A binder for the GGDEF domain-containing protein from Geodermatophilaceae faces a mixed chemical problem. The site combines nonpolar side chains, charged residues and loops with exposed backbone. Covering nonpolar surface is generally favorable, but a polar group that gives up its water needs a new hydrogen-bonding partner, and one small scaffold has to meet both demands.

Target sequence: MLKDRRRDSDTWDMTIAPNEPPKATRAAAAAPTAADMPVLLPTREALLERIGAELPGSGEQPVTLLVIGLLRRDDGWPTPQTTLAQVTGLLARSIRGDDWLGGSGAAEFAIVLAGPTATAELVGARLVAAVDALGIAGVSASAGVAPLEPGLTANEVFRRATLSLTAARRVGAGTVIRYREPV

Starting binder, a 66-residue minibinder: SLSREEIENLIRHYIRVALDLKRRAGGALSDEQIAERVRVDLGFIADEDVIEEILENVRRALRAAQ

Backbone model:
Amino acid sequence: MLKDRRRDSDTWDMTIAPNEPPKATRAAAAAPTAADMPVLLPTREALLERIGAELPGSGEQPVTLLVIGLLRRDDGWPTPQTTLAQVTGLLARSIRGDDWLGGSGAAEFAIVLAGPTATAELVGARLVAAVDALGIAGVSASAGVAPLEPGLTANEVFRRATLSLTAARRVGAGTVIRYREPV
Amino acid sequence: SLSREEIENLIRHYIRVALDLKRRAGGALSDEQIAERVRVDLGFIADEDVIEEILENVRRALRAAQ
Repeated sequence: MLKDRRRDSDTWDMTIAPNEPPKATRAAAAAPTAADMPVLLPTREALLERIGAELPGSGEQPVTLLVIGLLRRDDGWPTPQTTLAQVTGLLARSIRGDDWLGGSGAAEFAIVLAGPTATAELVGARLVAAVDALGIAGVSASAGVAPLEPGLTANEVFRRATLSLTAARRVGAGTVIRYREPV
Repeated sequence: SLSREEIENLIRHYIRVALDLKRRAGGALSDEQIAERVRVDLGFIADEDVIEEILENVRRALRAAQ
């Protein structure tokens, strides 16, 4: 029965902790999706569909998911649309053949690459270096890679690449980390 | 300036983007509205002839699609 009444009238609702930050903090807590990206990219739904289509053949023809993420801005503002367009254009002109580029989240890009994980690491290293070479203030990237394996779901492949990206971001800009199964 | 290989990579990507947008829009966007949206994303390209080459290929793909 208790409601957040900030837009209405009930500002005394003590079951909702008084938040210290403005609405931007609540938006950050609601994890962005590919549908929220400000540039033209295939959506996260399209990404999962593409991974799913590649999974059956991945035991014979290696395929790897590469996820590139821009590092968080110190000012707390979203990455400008013009910056996202420049990075998108760089990635789009750099991938070849049947490689596939889409959005996977706020300032995150997904590339489905033909080839084994070792090749995807090299491609990832080249692409994160190219993002840095754009020379855009406050713009740098890290990447995570995970192989497609026929027994996995598309969601699990995406989870593995995203975990690796999270680890790469913690190390710092220019870092590429491949997924490793827990011992 | 962009190499021929880079231009071909961009053409392939933006055809895919345009066809995906047409499908998702379900008829709410005309082919020209889609092409104009792609032109906005191509703003990083200085050479107008390259932009027009990419857009001509995108328009051709949109016309061929249902």

The binder's first helix runs along target residues A92 to L101 and reaches P42 and T43, while its second helix meets target L40 and G89. All structures and outcomes here are computational predictions, judged at the interface, and none is a measurement. Each variant is made from, and compared with, the best design so far, called the incumbent.

## Variant 1: H13N

Binder H13, in the first helix, rests against target A92 and L101. H13N is predicted to weaken binding to the target greatly. No reliable bound pose emerges, so there are no new contacts to read. Asparagine remains polar but is smaller than histidine, and it may fail to fill the space beside these nonpolar residues.

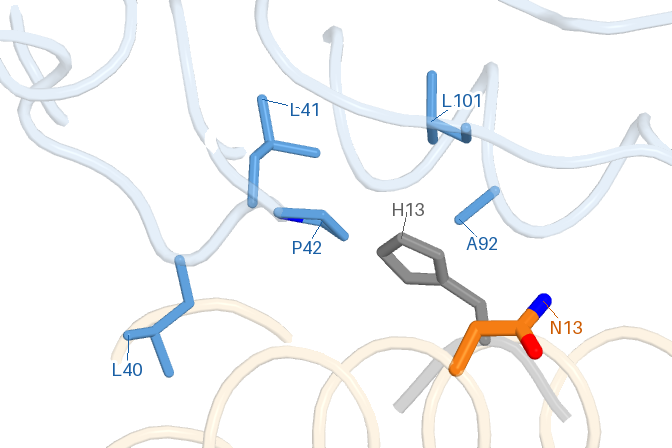
H13N, overlaid on the earlier pose, near target L40, P42, A92 and L101, with the old side chain gray, the new one orange and target residues blue. The close-ups each come from a single predicted structure, whose polar contacts are dashed; a bond that most other predictions lack is treated as absent in the text.

## Variant 2: D20W

Further along the first helix, binder D20 only grazes target P42 and A46. After D20W, the predicted affinity for the target is far lower. The complex has no dependable model. A lightly used position need not have much spare room, and the rigid indole may be too large for this one.

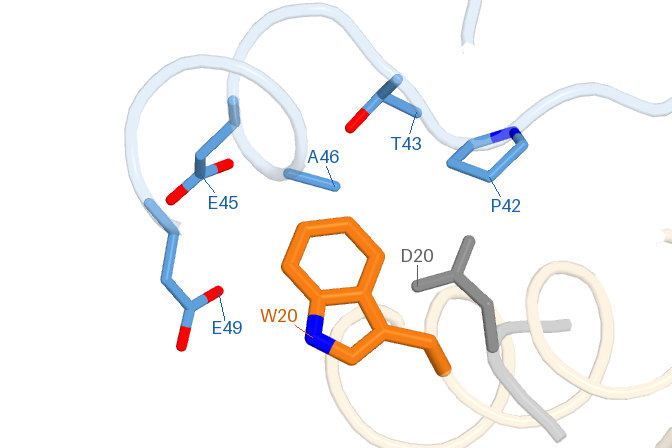
D20W, overlaid on the earlier pose, near target P42, T43, E45, A46 and E49.

## Variant 3: D20E

The same aspartate, at the edge of target P42 and A46, now becomes glutamate. In the D20E variant, the binder's modelled hold on the target is stronger, and this design becomes the incumbent.

E20 packs against target P42. Elsewhere, binder R37 gains a hydrogen bond to the backbone of target M37 and binder V38 meets target L40, while binder R16 loses its bond to the target D99 backbone. The extra methylene probably supplies reach without the bulk of tryptophan.

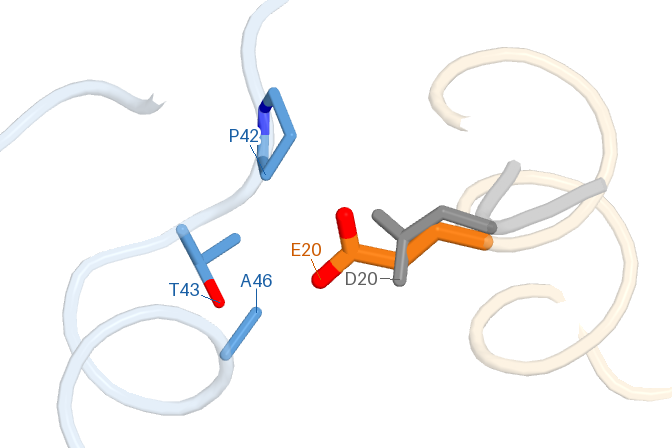
D20E with target P42, T43 and A46.

## Variant 4: L21R

Binder L21, in the first helix, lies against target M37. The L21R variant's predicted binding falls far short of the incumbent's. Its placement on the target is uncertain. A plausible reason is that arginine brings a charge, costly to strip of water, to a nonpolar contact, though it could also disturb the binder's own packing.

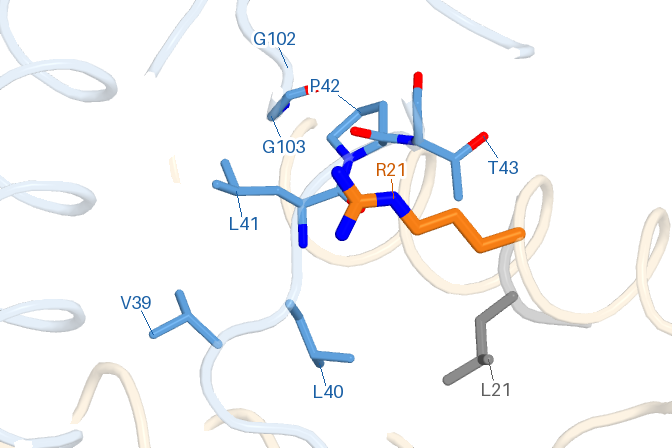
L21R, overlaid on the earlier pose, near target V39 to T43, G102 and G103.

## Variant 5: L29W

Binder L29 sits in the loop between the helices and has no consistent contact with the target. Upon L29W, the complex is predicted to form much less readily. No trustworthy pose is found, and the contacts do not explain the loss. Perhaps leucine supports a loop shape that tryptophan cannot.

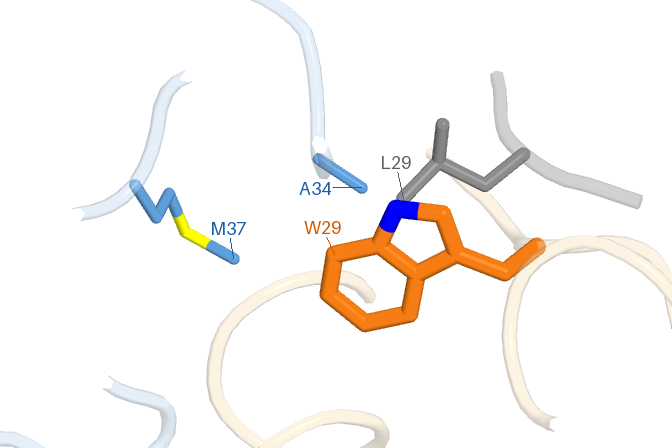
L29W, overlaid on the earlier pose, near target A34 and M37.

## Variant 6: D41T

In the second helix, binder D41 packs against target V39 and L40 and hydrogen-bonds to the L40 backbone. D41T is expected to weaken binding sharply.

The threonine merely brushes target V39, L40 and A85, and the hydrogen bond is gone. Binder R24 also leaves target T43, and binder R37 loses its bond to target M37. A carboxylate is well suited to accepting a hydrogen bond from a backbone amide, and threonine's hydroxyl probably cannot reach the same spot.

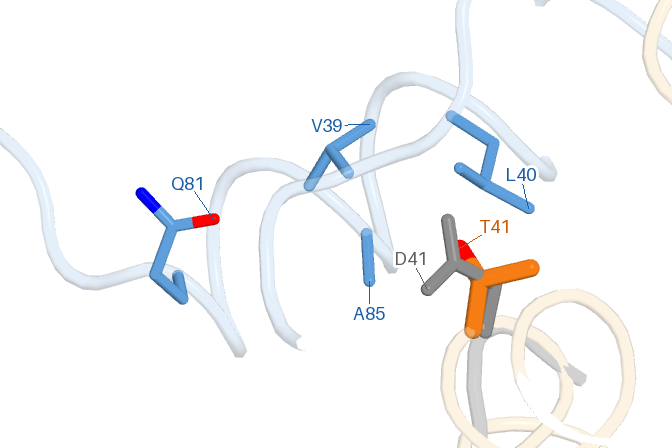
D41T with target V39, L40, Q81 and A85.

## Variant 7: F44V

Binder F44, also in the second helix, lies on target Q86 and G89. After F44V, the computed affinity is higher, so the new incumbent carries D20E+F44V.

The binder shifts, and V44 settles against target A85 and Q86. Binder R16 recovers its bond to the target D99 backbone, binder R37 moves its backbone bond from target M37 to P38, and binder V40 meets target A34. Packing is lost between binder E20 and target P42, and between binder V38 and target L40. Removing the aromatic ring may let the helix seat more comfortably.

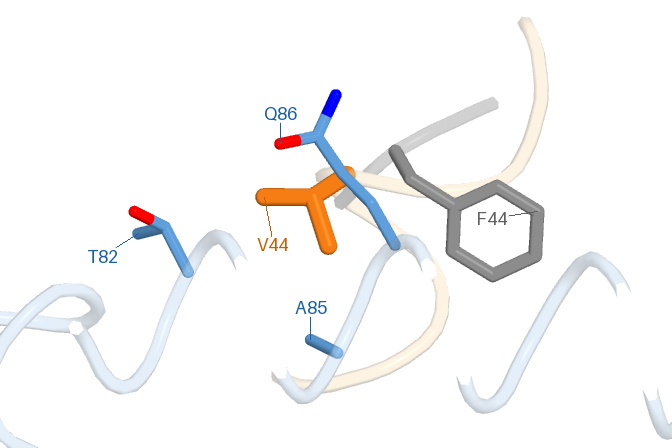
F44V with target T82, A85 and Q86, the old binder overlaid on the new pose.

## Variant 8: V17I

Binder V17, in the middle of the first helix, touches target L40 and P42. In the V17I variant, the binder's predicted hold is stronger, and the incumbent becomes V17I+D20E+F44V.

I17 keeps both neighbors and adds target L41, so its extra carbon plausibly fills nonpolar space. The pose moves again. Binder N9 gains a bond to the target G97 backbone, and binder H13 gives up target L101 to pack on I95 and bond to its backbone. Binder L2 leaves target R93, and the salt bridge from binder E5 to target R96 is lost. The gain may owe as much to this reseating as to the isoleucine's own contacts.

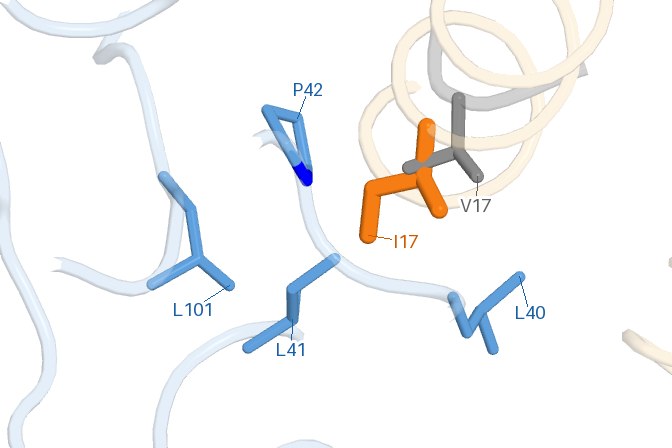
V17I with target L40, L41, P42 and L101.

## Variant 9: N9Q

Binder N9, early in the first helix, packs on target R93 and hydrogen-bonds to the backbone of R93, I95 and G97. In prediction, the N9Q variant's binding badly underperforms the incumbent's.

Q9 lies against target R93 and R96 but makes none of those bonds. The binder shifts, and its H13 loses target I95. Glutamine carries the same amide as asparagine, so the likely fault is length: hydrogen bonds depend closely on distance and angle.

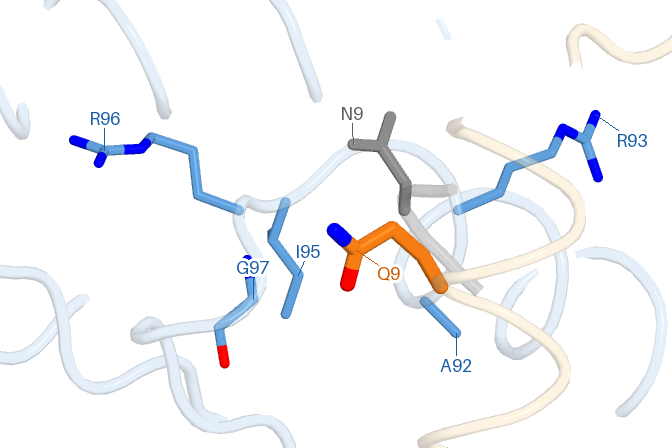
N9Q with target A92, R93, I95, R96 and G97.

## Variant 10: L10Y

Next along the helix, binder L10 rests on target A92 and R93. Upon L10Y, the modelled complex forms far less readily.

Locally, tyrosine looks productive, keeping both contacts, adding target G89 and hydrogen-bonding to R93. Binder I45 also meets target Q86. However, binder I17, E20 and L29 lose target P42, A46 and P38, respectively. The larger ring may wedge the binder away from these distant partners, which is why a mutation must be judged across the whole interface.

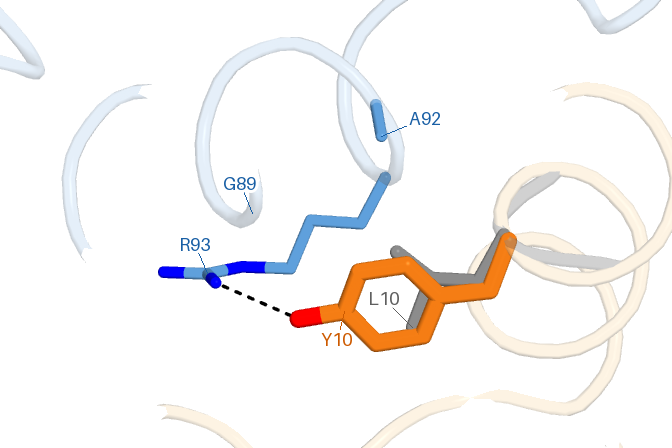
L10Y with target G89, A92 and R93.

## Variant 11: H13Y

In the incumbent, binder H13 packs against target A92, I95, R96 and G97 and bonds to the backbone of I95 and R96. H13Y greatly weakens predicted binding.

Y13 packs on target A92 and L101 and bonds to the L40 backbone instead. Binder N9 and R16 both lose their bonds to target G97, and binder I17 loses target L41, despite some new contacts elsewhere. Tyrosine seems too long to place its polar group where histidine does.

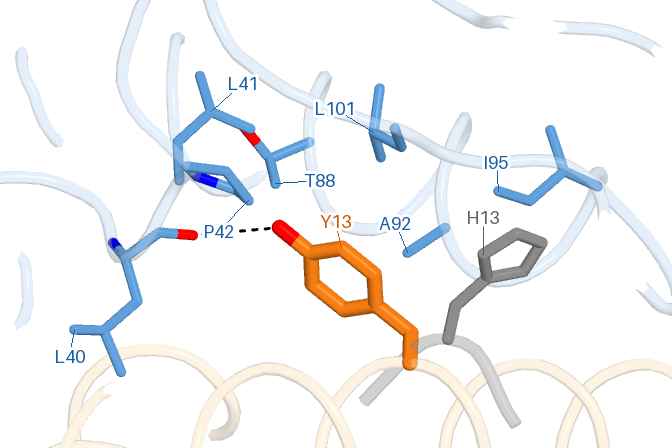
H13Y with target L40, L41, P42, T88, A92, I95 and L101.

## Variant 12: R24L

Near the end of the first helix, binder R24 lies on target T43 and bonds to the V39 backbone. After R24L, the expected affinity is much lower.

Leucine hardly reaches target T43 and has no side-chain donor for the bond. Binder L29 and R37 stop packing on target P38, and binder D41 leaves target A85. Arginine's length and polar tip probably help fasten this end of the interface.

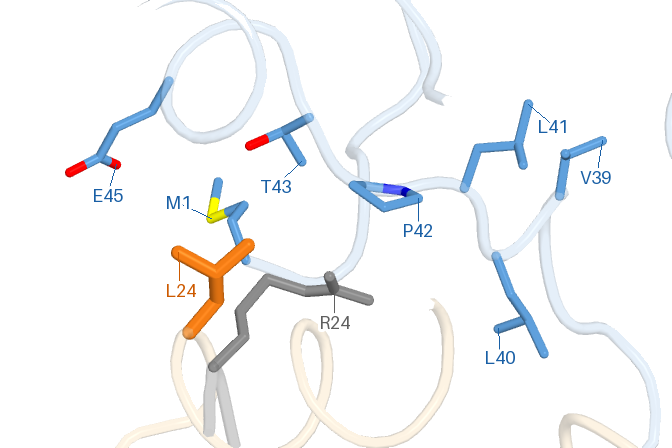
R24L with target M1, V39 to T43 and E45.

## Variant 13: N9R

Binder N9, with its bonds to the backbone of target R93, I95 and G97, now becomes arginine. In the N9R variant, the binder's computed hold is far weaker.

R9 keeps only the packing and backbone bond to target R93. The pose shifts, and binder H13 loses its bonds to target I95 and R96. Added positive charge near target arginines may hurt, but neutral glutamine also fares badly, so excess length is the simpler explanation.

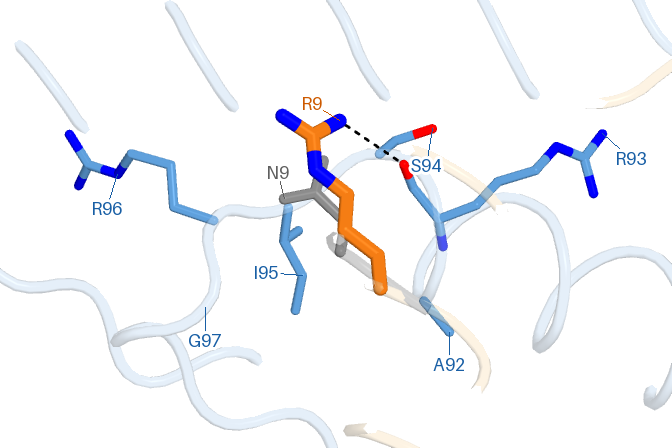
N9R with target A92 to G97.

## Variant 14: L29P

In the current pose, the binder's loop residue L29 touches target P38. The L29P variant's binding is predicted to fall far below the incumbent's. No credible pose results. Proline restricts the backbone and tryptophan adds bulk, so both losses at this position could reflect a loop that depends on leucine's fit.

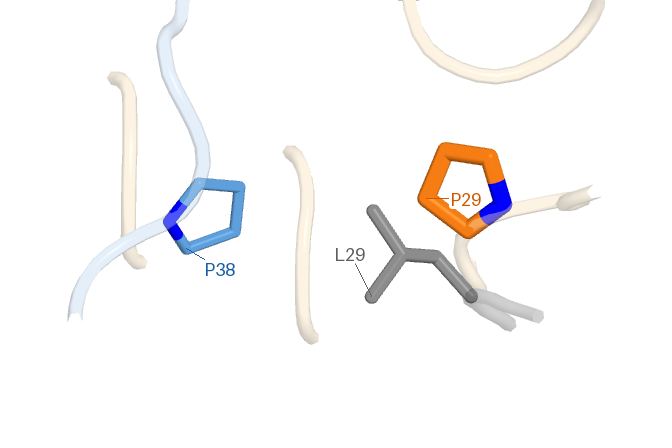
L29P, overlaid on the earlier pose, near target P38.

## Variant 15: H13N

This mutation returns in a new background, where binder H13 sits against target A92 and I95 to G97. Upon H13N, the complex is predicted to form less readily, though the loss is milder than in the starting design.

N13 packs on target A92 and bonds to its backbone, but no longer engages I95, R96 or G97. Binder N9 loses its bond to target G97, and binder I17 loses target P42. With both asparagine and tyrosine faring worse, histidine's particular size and nitrogen placement appear to matter.

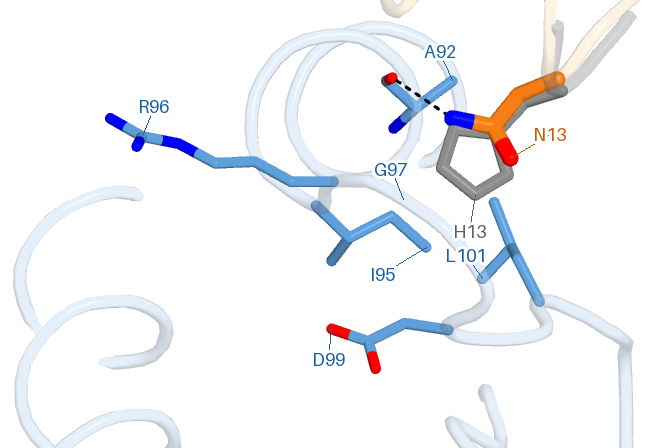
H13N with target A92, I95, R96, G97, D99 and L101.

## Variant 16: R16N

Binder R16, in the first helix, bonds to the backbone of target G97 and D99 but sits near the like charge of target R50. R16N leaves predicted binding essentially unchanged, and the incumbent stays.

N16 just skims target W100 and L101, while binder Y14 gains contact with target A92. Relief from repulsion may offset the lost hydrogen bonds, or neither may count for much.

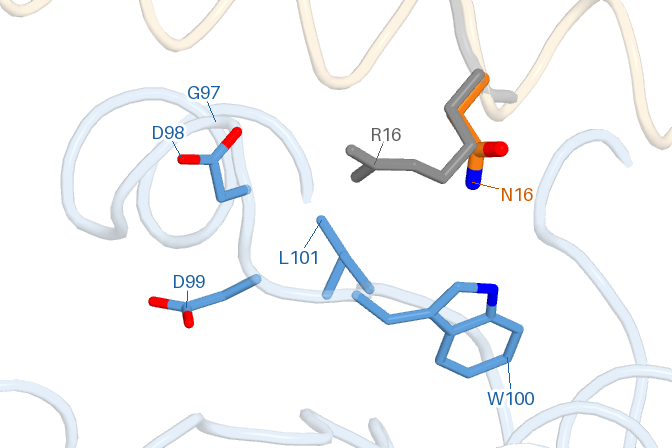
R16N with target G97 to L101.

## Variant 17: V44L

Binder V44, in the second helix, packs against target T82, A85 and Q86. After V44L, the modelled affinity is about the same, and valine is retained.

Leucine keeps only the contact with target T82. Together with the earlier gain from replacing phenylalanine, this suggests that the position prefers an aliphatic side chain without demanding an exact fit.

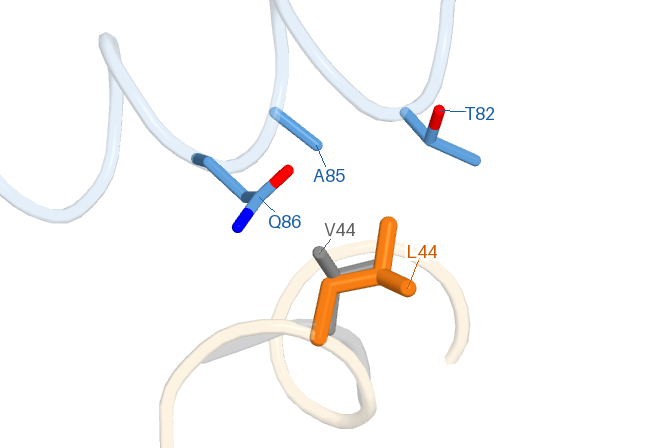
V44L with target T82, A85 and Q86.

## Variant 18: V38T

Binder V38, in the second helix, makes only glancing contact with target L40. In the V38T variant, the binder's predicted hold is practically unchanged, and the mutation is not kept.

Threonine touches target L40 just as lightly. It resembles valine in shape, and its hydroxyl can probably stay hydrated at this edge.

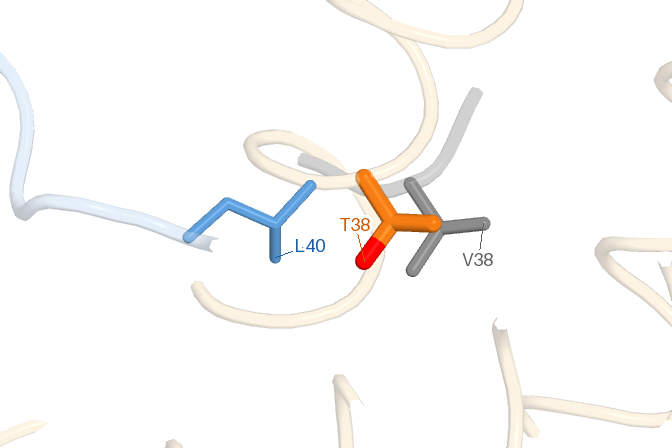
V38T with target L40.

## What this target wants

The best design overall is V17I+D20E+F44V. Its predicted binding is far better than that of the starting binder, and its interface is modelled with confidence.

Final sequence: SLSREEIENLIRHYIRIALELKRRAGGALSDEQIAERVRVDLGVIADEDVIEEILENVRRALRAAQ

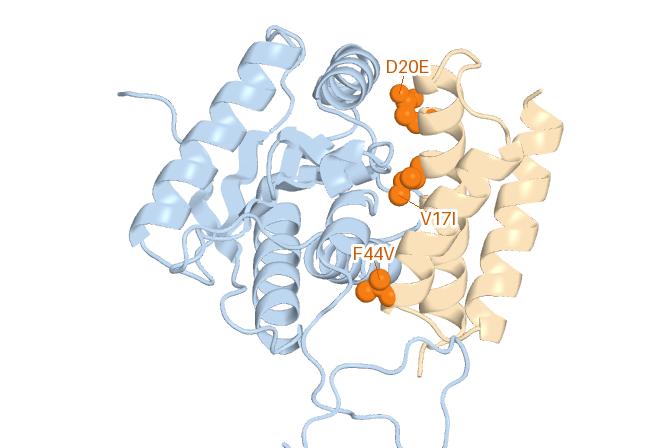
The final complex, with the target pale blue, the binder pale orange and side chains that differ from the start as orange spheres.

The predictions favor polar side chains that fit the target's exposed backbone precisely. Binder N9 and H13 serve the stretch from target R93 to G97, and binder R24 reaches target V39. Binder D41, beside target L40, is favored over threonine. Salt bridges from binder E6, R12 and R23 to target R93, D98 and E49 accompany these contacts, but their contribution is untested.

For packing, the predictions favor moderate size: binder I17 against target L40 to P42, E20 against P42 and A46, L10 against A92 and R93, and valine or leucine at binder position 44 near target T82. Leucine is preferred at binder positions 21 and 29, whereas position 16 tolerates asparagine and position 38 threonine.

The changes to avoid, on these predictions, are large aromatics at binder positions 10, 13, 20, 29 and 44, a longer side chain at 9, asparagine at 13, arginine at 21, loss of the polar reach at 24 and proline at 29.